# Mutating a minibinder against DNA polymerase V

Target, DNA polymerase V from Moraxellaceae (possibly a single domain): MTSTYPLTAFEIKPVVITTETYHIPIALERVSAGFPSPAAEYMDGSIDLNKHLIKNKKSTFIVRVNSMSMRDAGISIDDELVVDRSVTAECGDIVIALINNEFTVKTLIIETLESDQQKVWLRAENPEFKSIYPRDNEDIEVWGVVTAVIKNVYKRRRKRS

Starting minibinder, 72 residues: PTAEEILREVRRYLARGESFVLTYRDPDDDVEIRPVVVIEEEDTEEDFEEVLEDVEDLLRIGEAKERRRRRR

The two are predicted to dock like this:
């Protein structure tokens, strides 16, 4: 390992946390007056989005999408993905994967061959993008499993420049 | 900042109970990874170790990419 040098891809900043929690009213299939709460995050007929979406707080990350390779899965550039690194990925899961030291978001495909060997590859959900079939010297590392997509569909407000 | 400096700062935030965000954006990736670490009173030492492991993984990945680019 060479001497330490600046990593230009990283930025760390403090975050000021207020004590206020935003409780967002939700419509449940069977919500009634005096709302029964199936979990603490649903108390008072509202939801704390952090507790609703994050099952393992320390293993859950937000990942911002920079590619259209998952368009047909409903994932577009600038969407934010809730990613859980504690979940074991299964075939068909949308994952953040590391291959050749590059992070990508794809569908994990695991196929059992006639020889009982398994073939693992990454499927793009957009025919304009190539799926990734690792070569013999390439390994796919599943970095985390996408558990939710946060899409901002309201675009009317635009920053003045 | 160097990897050692980032780790030192993360450990400082954890020790002081201060929340932080670490952003990893590399031009070769099709995603940007942004761990937002919210420190709460119920957090345990095991929770902090998970944070450190994830940060170390990201730093290792980013460091390897920068070395590869500079060898050319």

The site is built largely from the target's strands. The binder's first strand pairs with target residues Ala9 to Val15, and its second with Ile62 to Arg64. The loop between them reaches the target's Phe103, while the binder's two helices cover nearby hydrophobic side chains.

All structures and outcomes here are model predictions, untested by experiment. Each design mutates the incumbent, the best binder so far, and is compared with it.

## V10I/D28N/R70K

Q: What do these three conservative mutations do?

A: Computed binding goes down. The binder's Ile10 sits more firmly against the target's Ile12 than valine does. Asn28 removes a like-charge pairing with the target's Glu102 but gives up most of that contact, and Lys70 lacks the arginine's hold on the target's Tyr5. Their effects can't be separated, and the starting design stays.

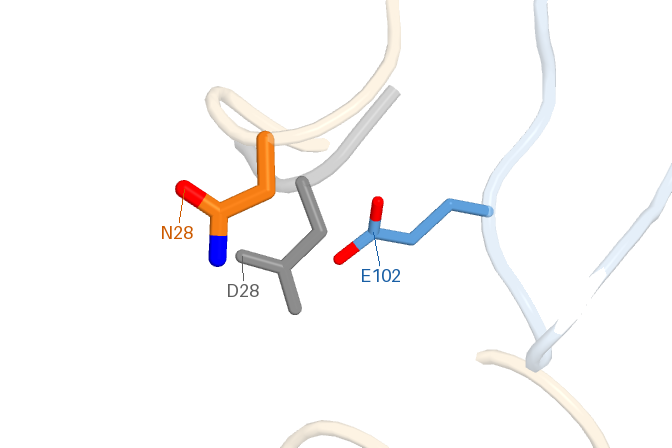
D28N beside the target's Glu102, with the old side chain in gray, the new one in orange and target residues in blue. Only one of the repeated predictions is pictured each time, with dashes for its possible hydrogen bonds; the text follows the consensus of the predictions, so the two can differ.

## F20L/D28N/E66M

Q: How does D28N fare alongside F20L and E66M?

A: This design comes out behind in the prediction. The binder's Leu20 still meets the target's Ile12, and Asn28 again drifts from its Glu102. Methionine cannot replace the hydrogen bond from the binder's Glu66 to the target's Thr8, and contact with Tyr5 and Leu7 goes too, a plausible cost.

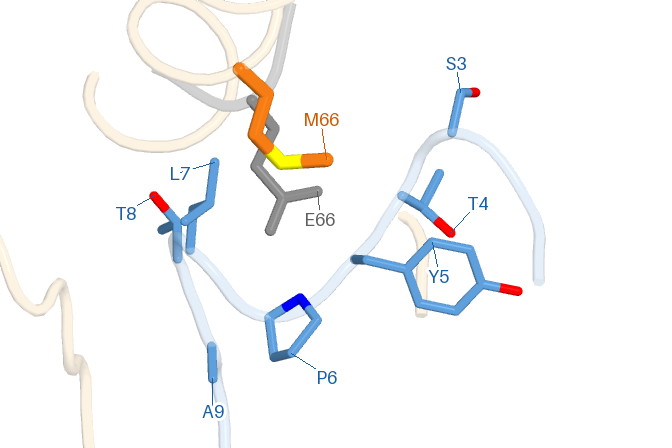
E66M near the target's Tyr5, Leu7 and Thr8.

## D47E

Q: What about a longer acid in the second helix?

A: D47E leaves computed binding essentially unchanged. The binder's Asp47 rests against the target's Lys58, while glutamate only grazes it, suggesting this contact matters little. The incumbent stays.

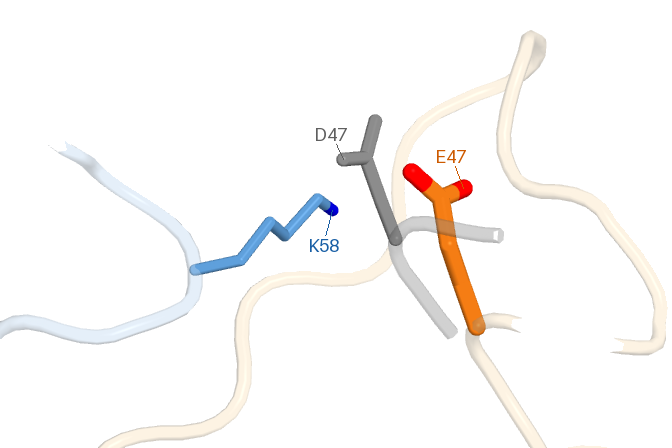
D47E beside the target's Lys58.

## D29Y

Q: What happens with tyrosine in the loop between the strands?

A: D29Y is predicted to destabilize the complex severely. The binder's Asp29 lies against the target's Phe103 and hydrogen-bonds to its backbone. With tyrosine, the model finds no reliable placement for the binder. A bulky ring probably cannot stand in for a short hydrogen-bond acceptor here.

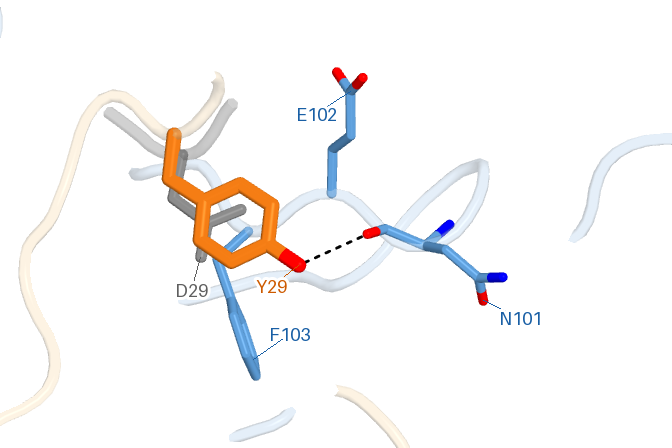
D29Y by the target's Asn101, Glu102 and Phe103.

## P35L

Q: What does leucine do in place of the second strand's proline?

A: P35L is expected to help, and this design becomes the incumbent. Both side chains touch the target's Phe61. Leucine may cover that ring better, and it supplies the backbone NH that proline lacks, which generally suits a strand.

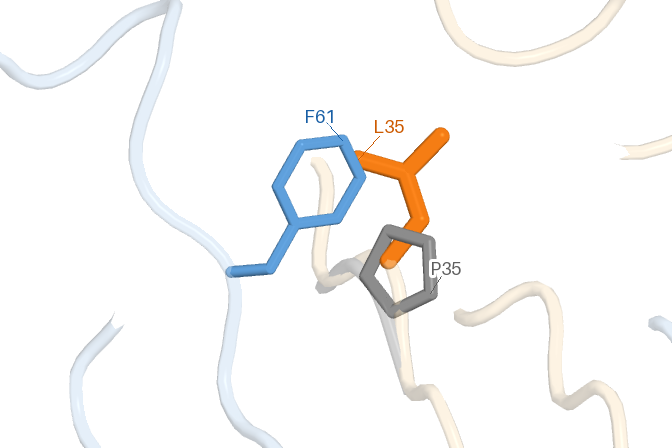
P35L against the target's Phe61.

## D29Y/L35I/G62I

Q: How does D29Y fare with two new isoleucines?

A: Computed binding drops sharply. The binder's Ile35 keeps contact with the target's Phe61, and its Ile62 settles against the target's Phe10. Tyr29 touches the target's Phe103 without the aspartate's hydrogen bond, and neighboring Asp30 loses its bonds to the target's Phe103 and Thr104. Given its result alone, D29Y is the likeliest cause.

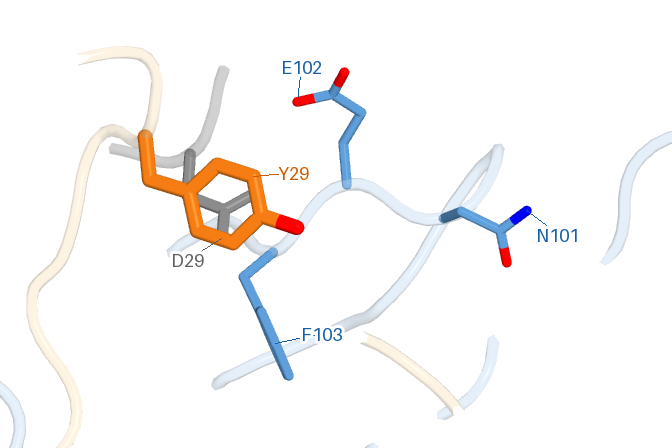
D29Y with the target's Asn101, Glu102 and Phe103.

## S19Q/E32Y/R70S

Q: What comes of three polar replacements spread along the chain?

A: The prediction is roughly a tie, so the incumbent stays. The binder's Gln19 reaches the target's Ile17. Tyr32 keeps its backbone pairing, lies along the target's Arg64 and Asn66, and hydrogen-bonds to the latter. Ser70 mostly lets go of the target's Tyr5. New contacts need not bring a net gain.

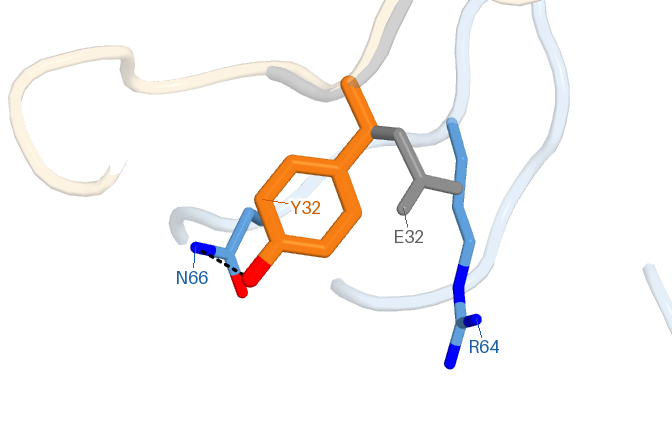
E32Y alongside the target's Arg64 and Asn66.

## V10A/S19D

Q: What about a smaller residue at 10 and an acid at 19?

A: The pair is predicted to stabilize the complex and joins Leu35 in the incumbent. The binder's Ala10, like valine, only brushes the target's Ile12. Asp19 keeps the backbone hydrogen bond to the target's Val15 and now also nestles against it. That may contribute, though neither mutation is tested alone.

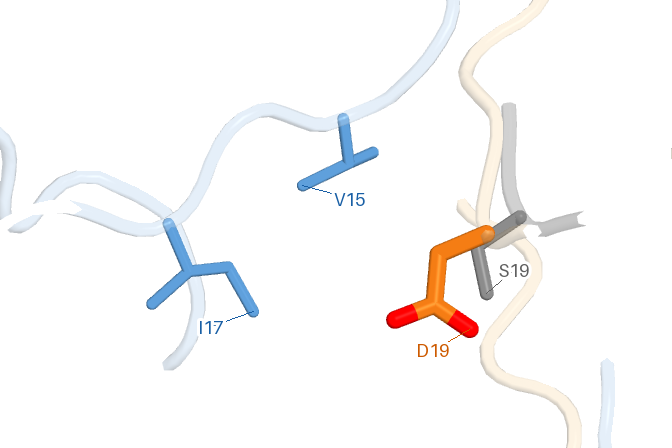
S19D near the target's Val15 and Ile17.

## R25A/V38M

Q: How do mutations just past the end of each strand fare?

A: R25A/V38M is expected neither to help nor to hurt, and is set aside. The binder's positions 25 and 38 keep their backbone hydrogen bonds to the target's Ala9 and Lys58, respectively, which may explain the tolerance. Removing Arg25's like-charge pairing with the target's Arg64 brings no net benefit here.

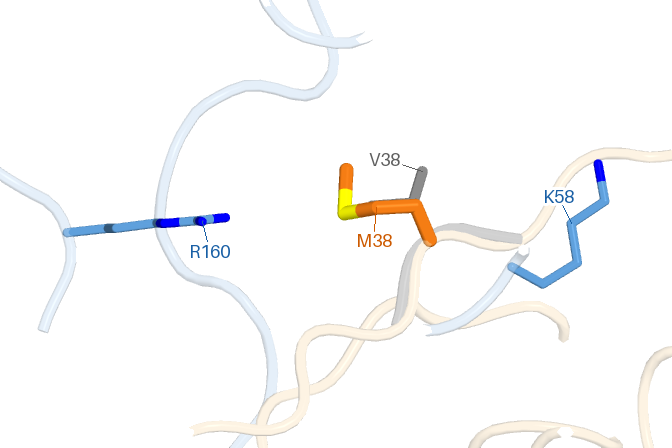
V38M with the target's Lys58 and Arg160.

## A10K

Q: What does lysine do in the first helix?

A: A10K is expected to make a weaker binder. The faint contact with the target's Ile12 disappears, and the binder's Ile6 moves from the target's Phe10 to Ile12. A charge may sit poorly beside this hydrophobic patch, though the contacts don't establish that.

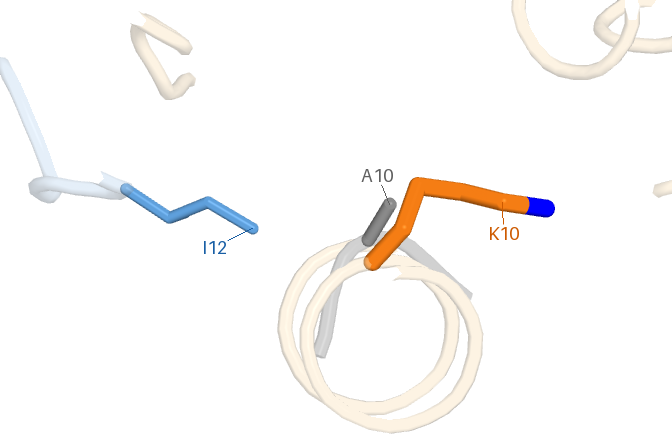
A10K near the target's Ile12.

## R34E/L35F

Q: What follows from a charge reversal and a neighboring aromatic?

A: R34E/L35F is expected to hurt. The binder's Glu34 stays paired with the target's Ile62 but forfeits arginine's salt bridge to Glu80, and two acids would tend to repel. Phe35 meets the target's Ser59 and Phe61 just as leucine does. Either mutation could be responsible.

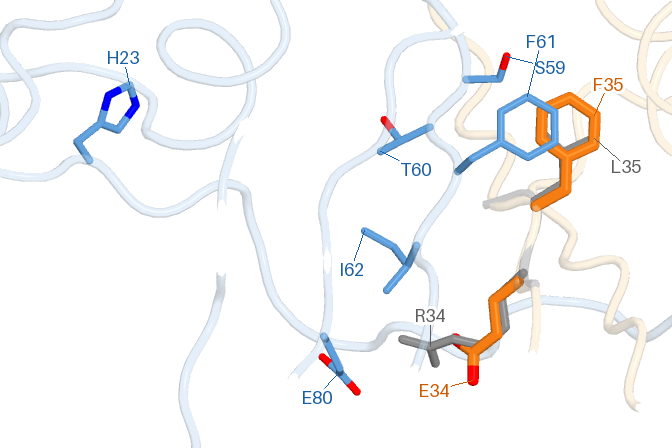
R34E/L35F near the target's Ser59, Phe61, Ile62 and Glu80.

## F20Y/R34Y/L58F

Q: How do three aromatic replacements compare with the incumbent?

A: Computed binding holds roughly level, so none is kept. The binder's Tyr20 stays on the target's Ile12. Tyr34 trades the salt bridge with the target's Glu80 for contact with Arg64, whose flat, charged tip suits an aromatic ring. Phe58 keeps the target's Phe10 but exchanges Phe103 for Phe61 and Trp143.

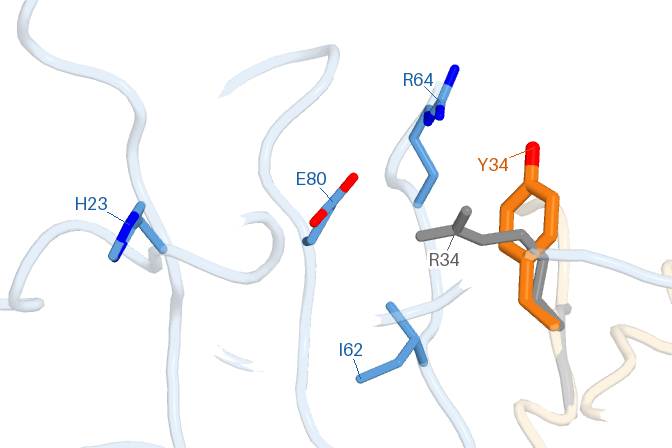
R34Y among the target's His23, Ile62, Arg64 and Glu80.

## A10Y/R34Y/R70E

Q: How does R34Y fare alongside A10Y and R70E?

A: This design comes out ahead in the prediction, and all three mutations enter the incumbent. The binder's Tyr34 again lies across the target's Ile62 and Arg64. Tyr10 only skims the target's Ile12, and Glu70 gives up the target's Tyr5. Tyr34 makes the clearest new contact, but its earlier design only tied, so the contacts don't settle the credit.

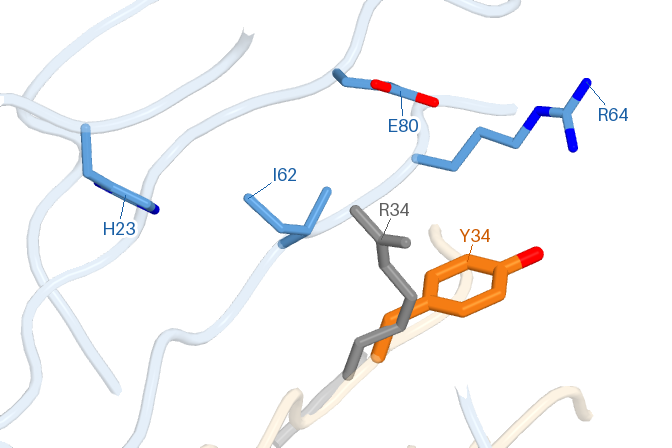
R34Y with the target's His23, Ile62, Arg64 and Glu80.

## D19Y/T23Y/Y24V

Q: What happens when the first strand and the residue before it change?

A: Computed binding falls steeply. The binder docks differently, losing the backbone hydrogen bonds from its positions 19 and 23 to the target's Val15 and Glu11. Val24 lacks the tyrosine's contacts with the target's Phe10 and Phe103, and Tyr19 ends up loosely near the target's Lys51. The strand pairing appears to come undone, though no single mutation can be blamed.

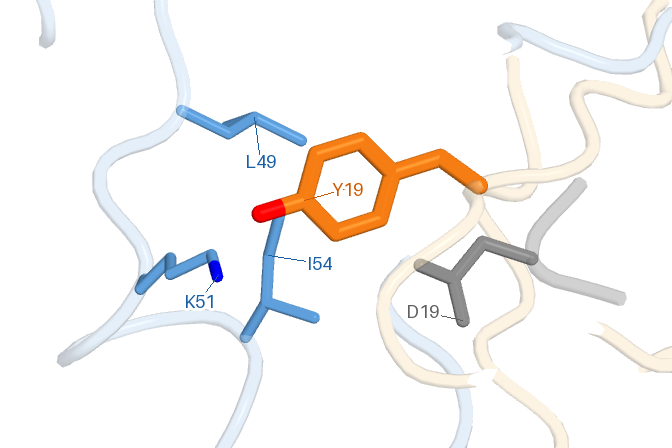
D19Y near the target's Leu49, Lys51 and Ile54, with the old binder laid onto the new pose.

## D26L/Y34H/E40W

Q: What about replacing two loop acids and putting histidine at 34?

A: The design falls far behind in the prediction, with no trustworthy docked arrangement. In the incumbent, the binder's Tyr34 covers the target's Ile62 and Arg64, and Glu40 forms a salt bridge with the target's Lys58, which tryptophan cannot do. Asp26 has no lasting target contact but might shape its loop. The cause stays open.

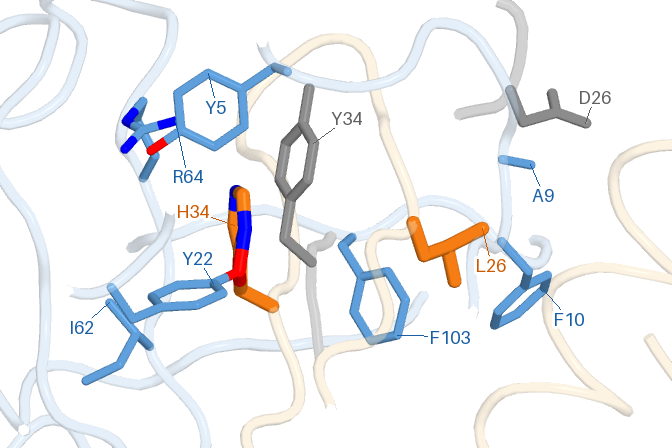
Y34H and D26L with target residues including Ala9, Phe10, Ile62, Arg64 and Phe103.

## I6L/D30G/I33L

Q: What do two leucines and a loop glycine do?

A: I6L/D30G/I33L is expected to be a much weaker binder. Both leucines keep hydrophobic partners on the target. The binder's Gly30 retains its backbone hydrogen bonds but loses the aspartate's contact with the target's Ser67, hydrogen bond to Thr104 and salt bridge with Lys106. That loss, perhaps with a floppier loop, is the likeliest explanation.

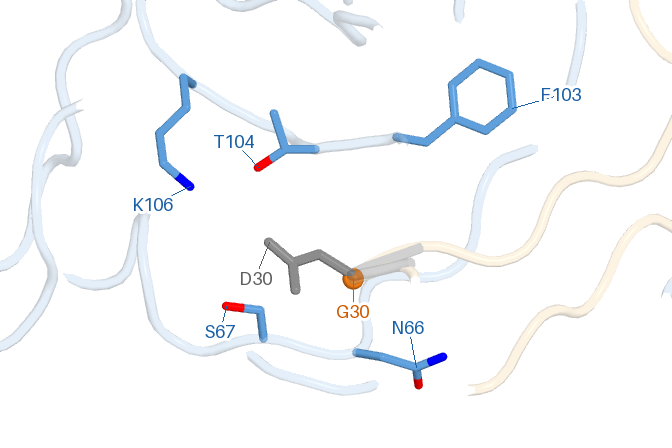
D30G among the target's Asn66, Ser67, Phe103, Thr104 and Lys106.

## D19F/F48W/A64N

Q: How does the design respond to larger side chains at 19, 48 and 64?

A: These mutations are predicted to destabilize the complex substantially. The binder's Phe19 keeps its backbone bond to the target's Val15, but its side chain lies against Ile17 instead. Trp48 spans the target's Lys57 and Lys58, and Asn64 remains marginal at the target's Asn101. These modest changes don't explain so large a drop.

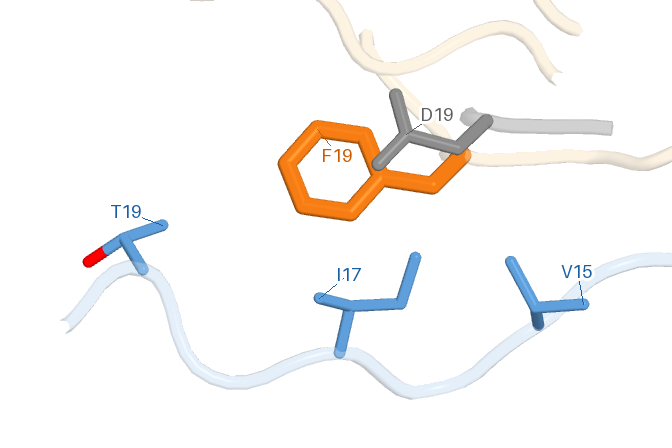
D19F near the target's Val15, Ile17 and Thr19.

## I6R/D43N/E63F

Q: What comes of adding a positive charge and removing two acids?

A: I6R/D43N/E63F is expected to hurt considerably. The binder's Arg6 still meets the target's Phe10, but brings a charge to a hydrophobic patch. Neutral Asn43 loses the salt bridge with the target's Lys58, and Phe63 finds no stable partner on the target. The first two changes are both plausible costs.

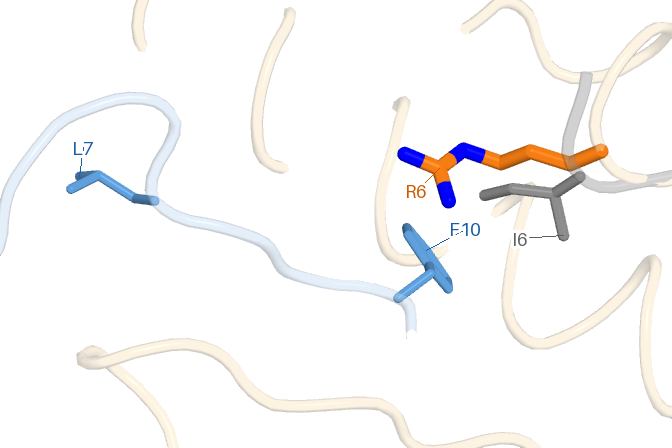
I6R beside the target's Leu7 and Phe10.

## D26E/E70P

Q: What about a longer loop acid and a proline near the C-terminus?

A: Computed binding goes down, and the incumbent stays. The binder's Glu26 just grazes the target's Ala9, while neither residue at 70 holds the target. The contacts explain little, though proline could disturb the end of the helix.

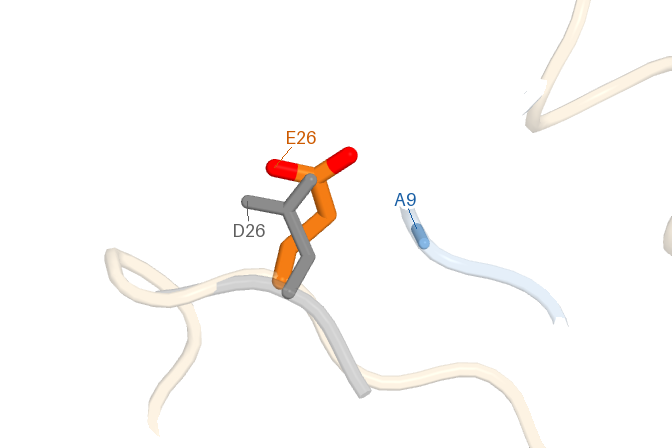
D26E near the target's Ala9.

## The final design

The best design overall comes from A10Y/R34Y/R70E. Relative to the start it carries V10Y/S19D/R34Y/P35L/R70E, and it comes out far ahead in the prediction, with a confidently modelled interface.

Final sequence: PTAEEILREYRRYLARGEDFVLTYRDPDDDVEIYLVVVIEEEDTEEDFEEVLEDVEDLLRIGEAKERRRERR

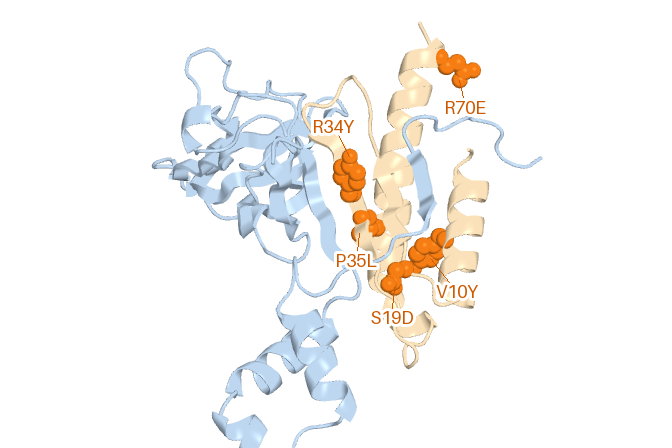
The final complex, with the target in pale blue, the binder in pale orange and side chains that differ from the start as orange spheres.

## What this target wants

The predictions favor a binder that pairs with both of the target's strand edges: binder positions 19 to 25 along Ala9 to Val15, and 32 to 38 along Lys58 to Arg64. Between them, they favor short acids at binder positions 29 and 30, which grip the target's Phe103, Thr104 and Lys106.

Hydrophobic side chains carry much of the rest. The binder's Ile6, Tyr13, Phe20, Leu22 and Tyr24 cover the patch around the target's Phe10 and Ile12, while its Val31, Ile33, Leu58 and Ile61 surround the target's Phe103. Leucine at 35, against the target's Phe61, is the only predicted gain isolated to one mutation. Aspartate at 19 and tyrosine at 34 appear in improved designs, but only with other changes. Acids at binder positions 40 and 43 complement the target's Lys58.

The predictions most clearly argue against tyrosine at binder position 29 and lysine at 10. With less certainty, since these come in combinations, they disfavor aromatics at 19, disrupting the first strand at 23 and 24, arginine at 6, and removing the acids at 28, 30, 40 or 43.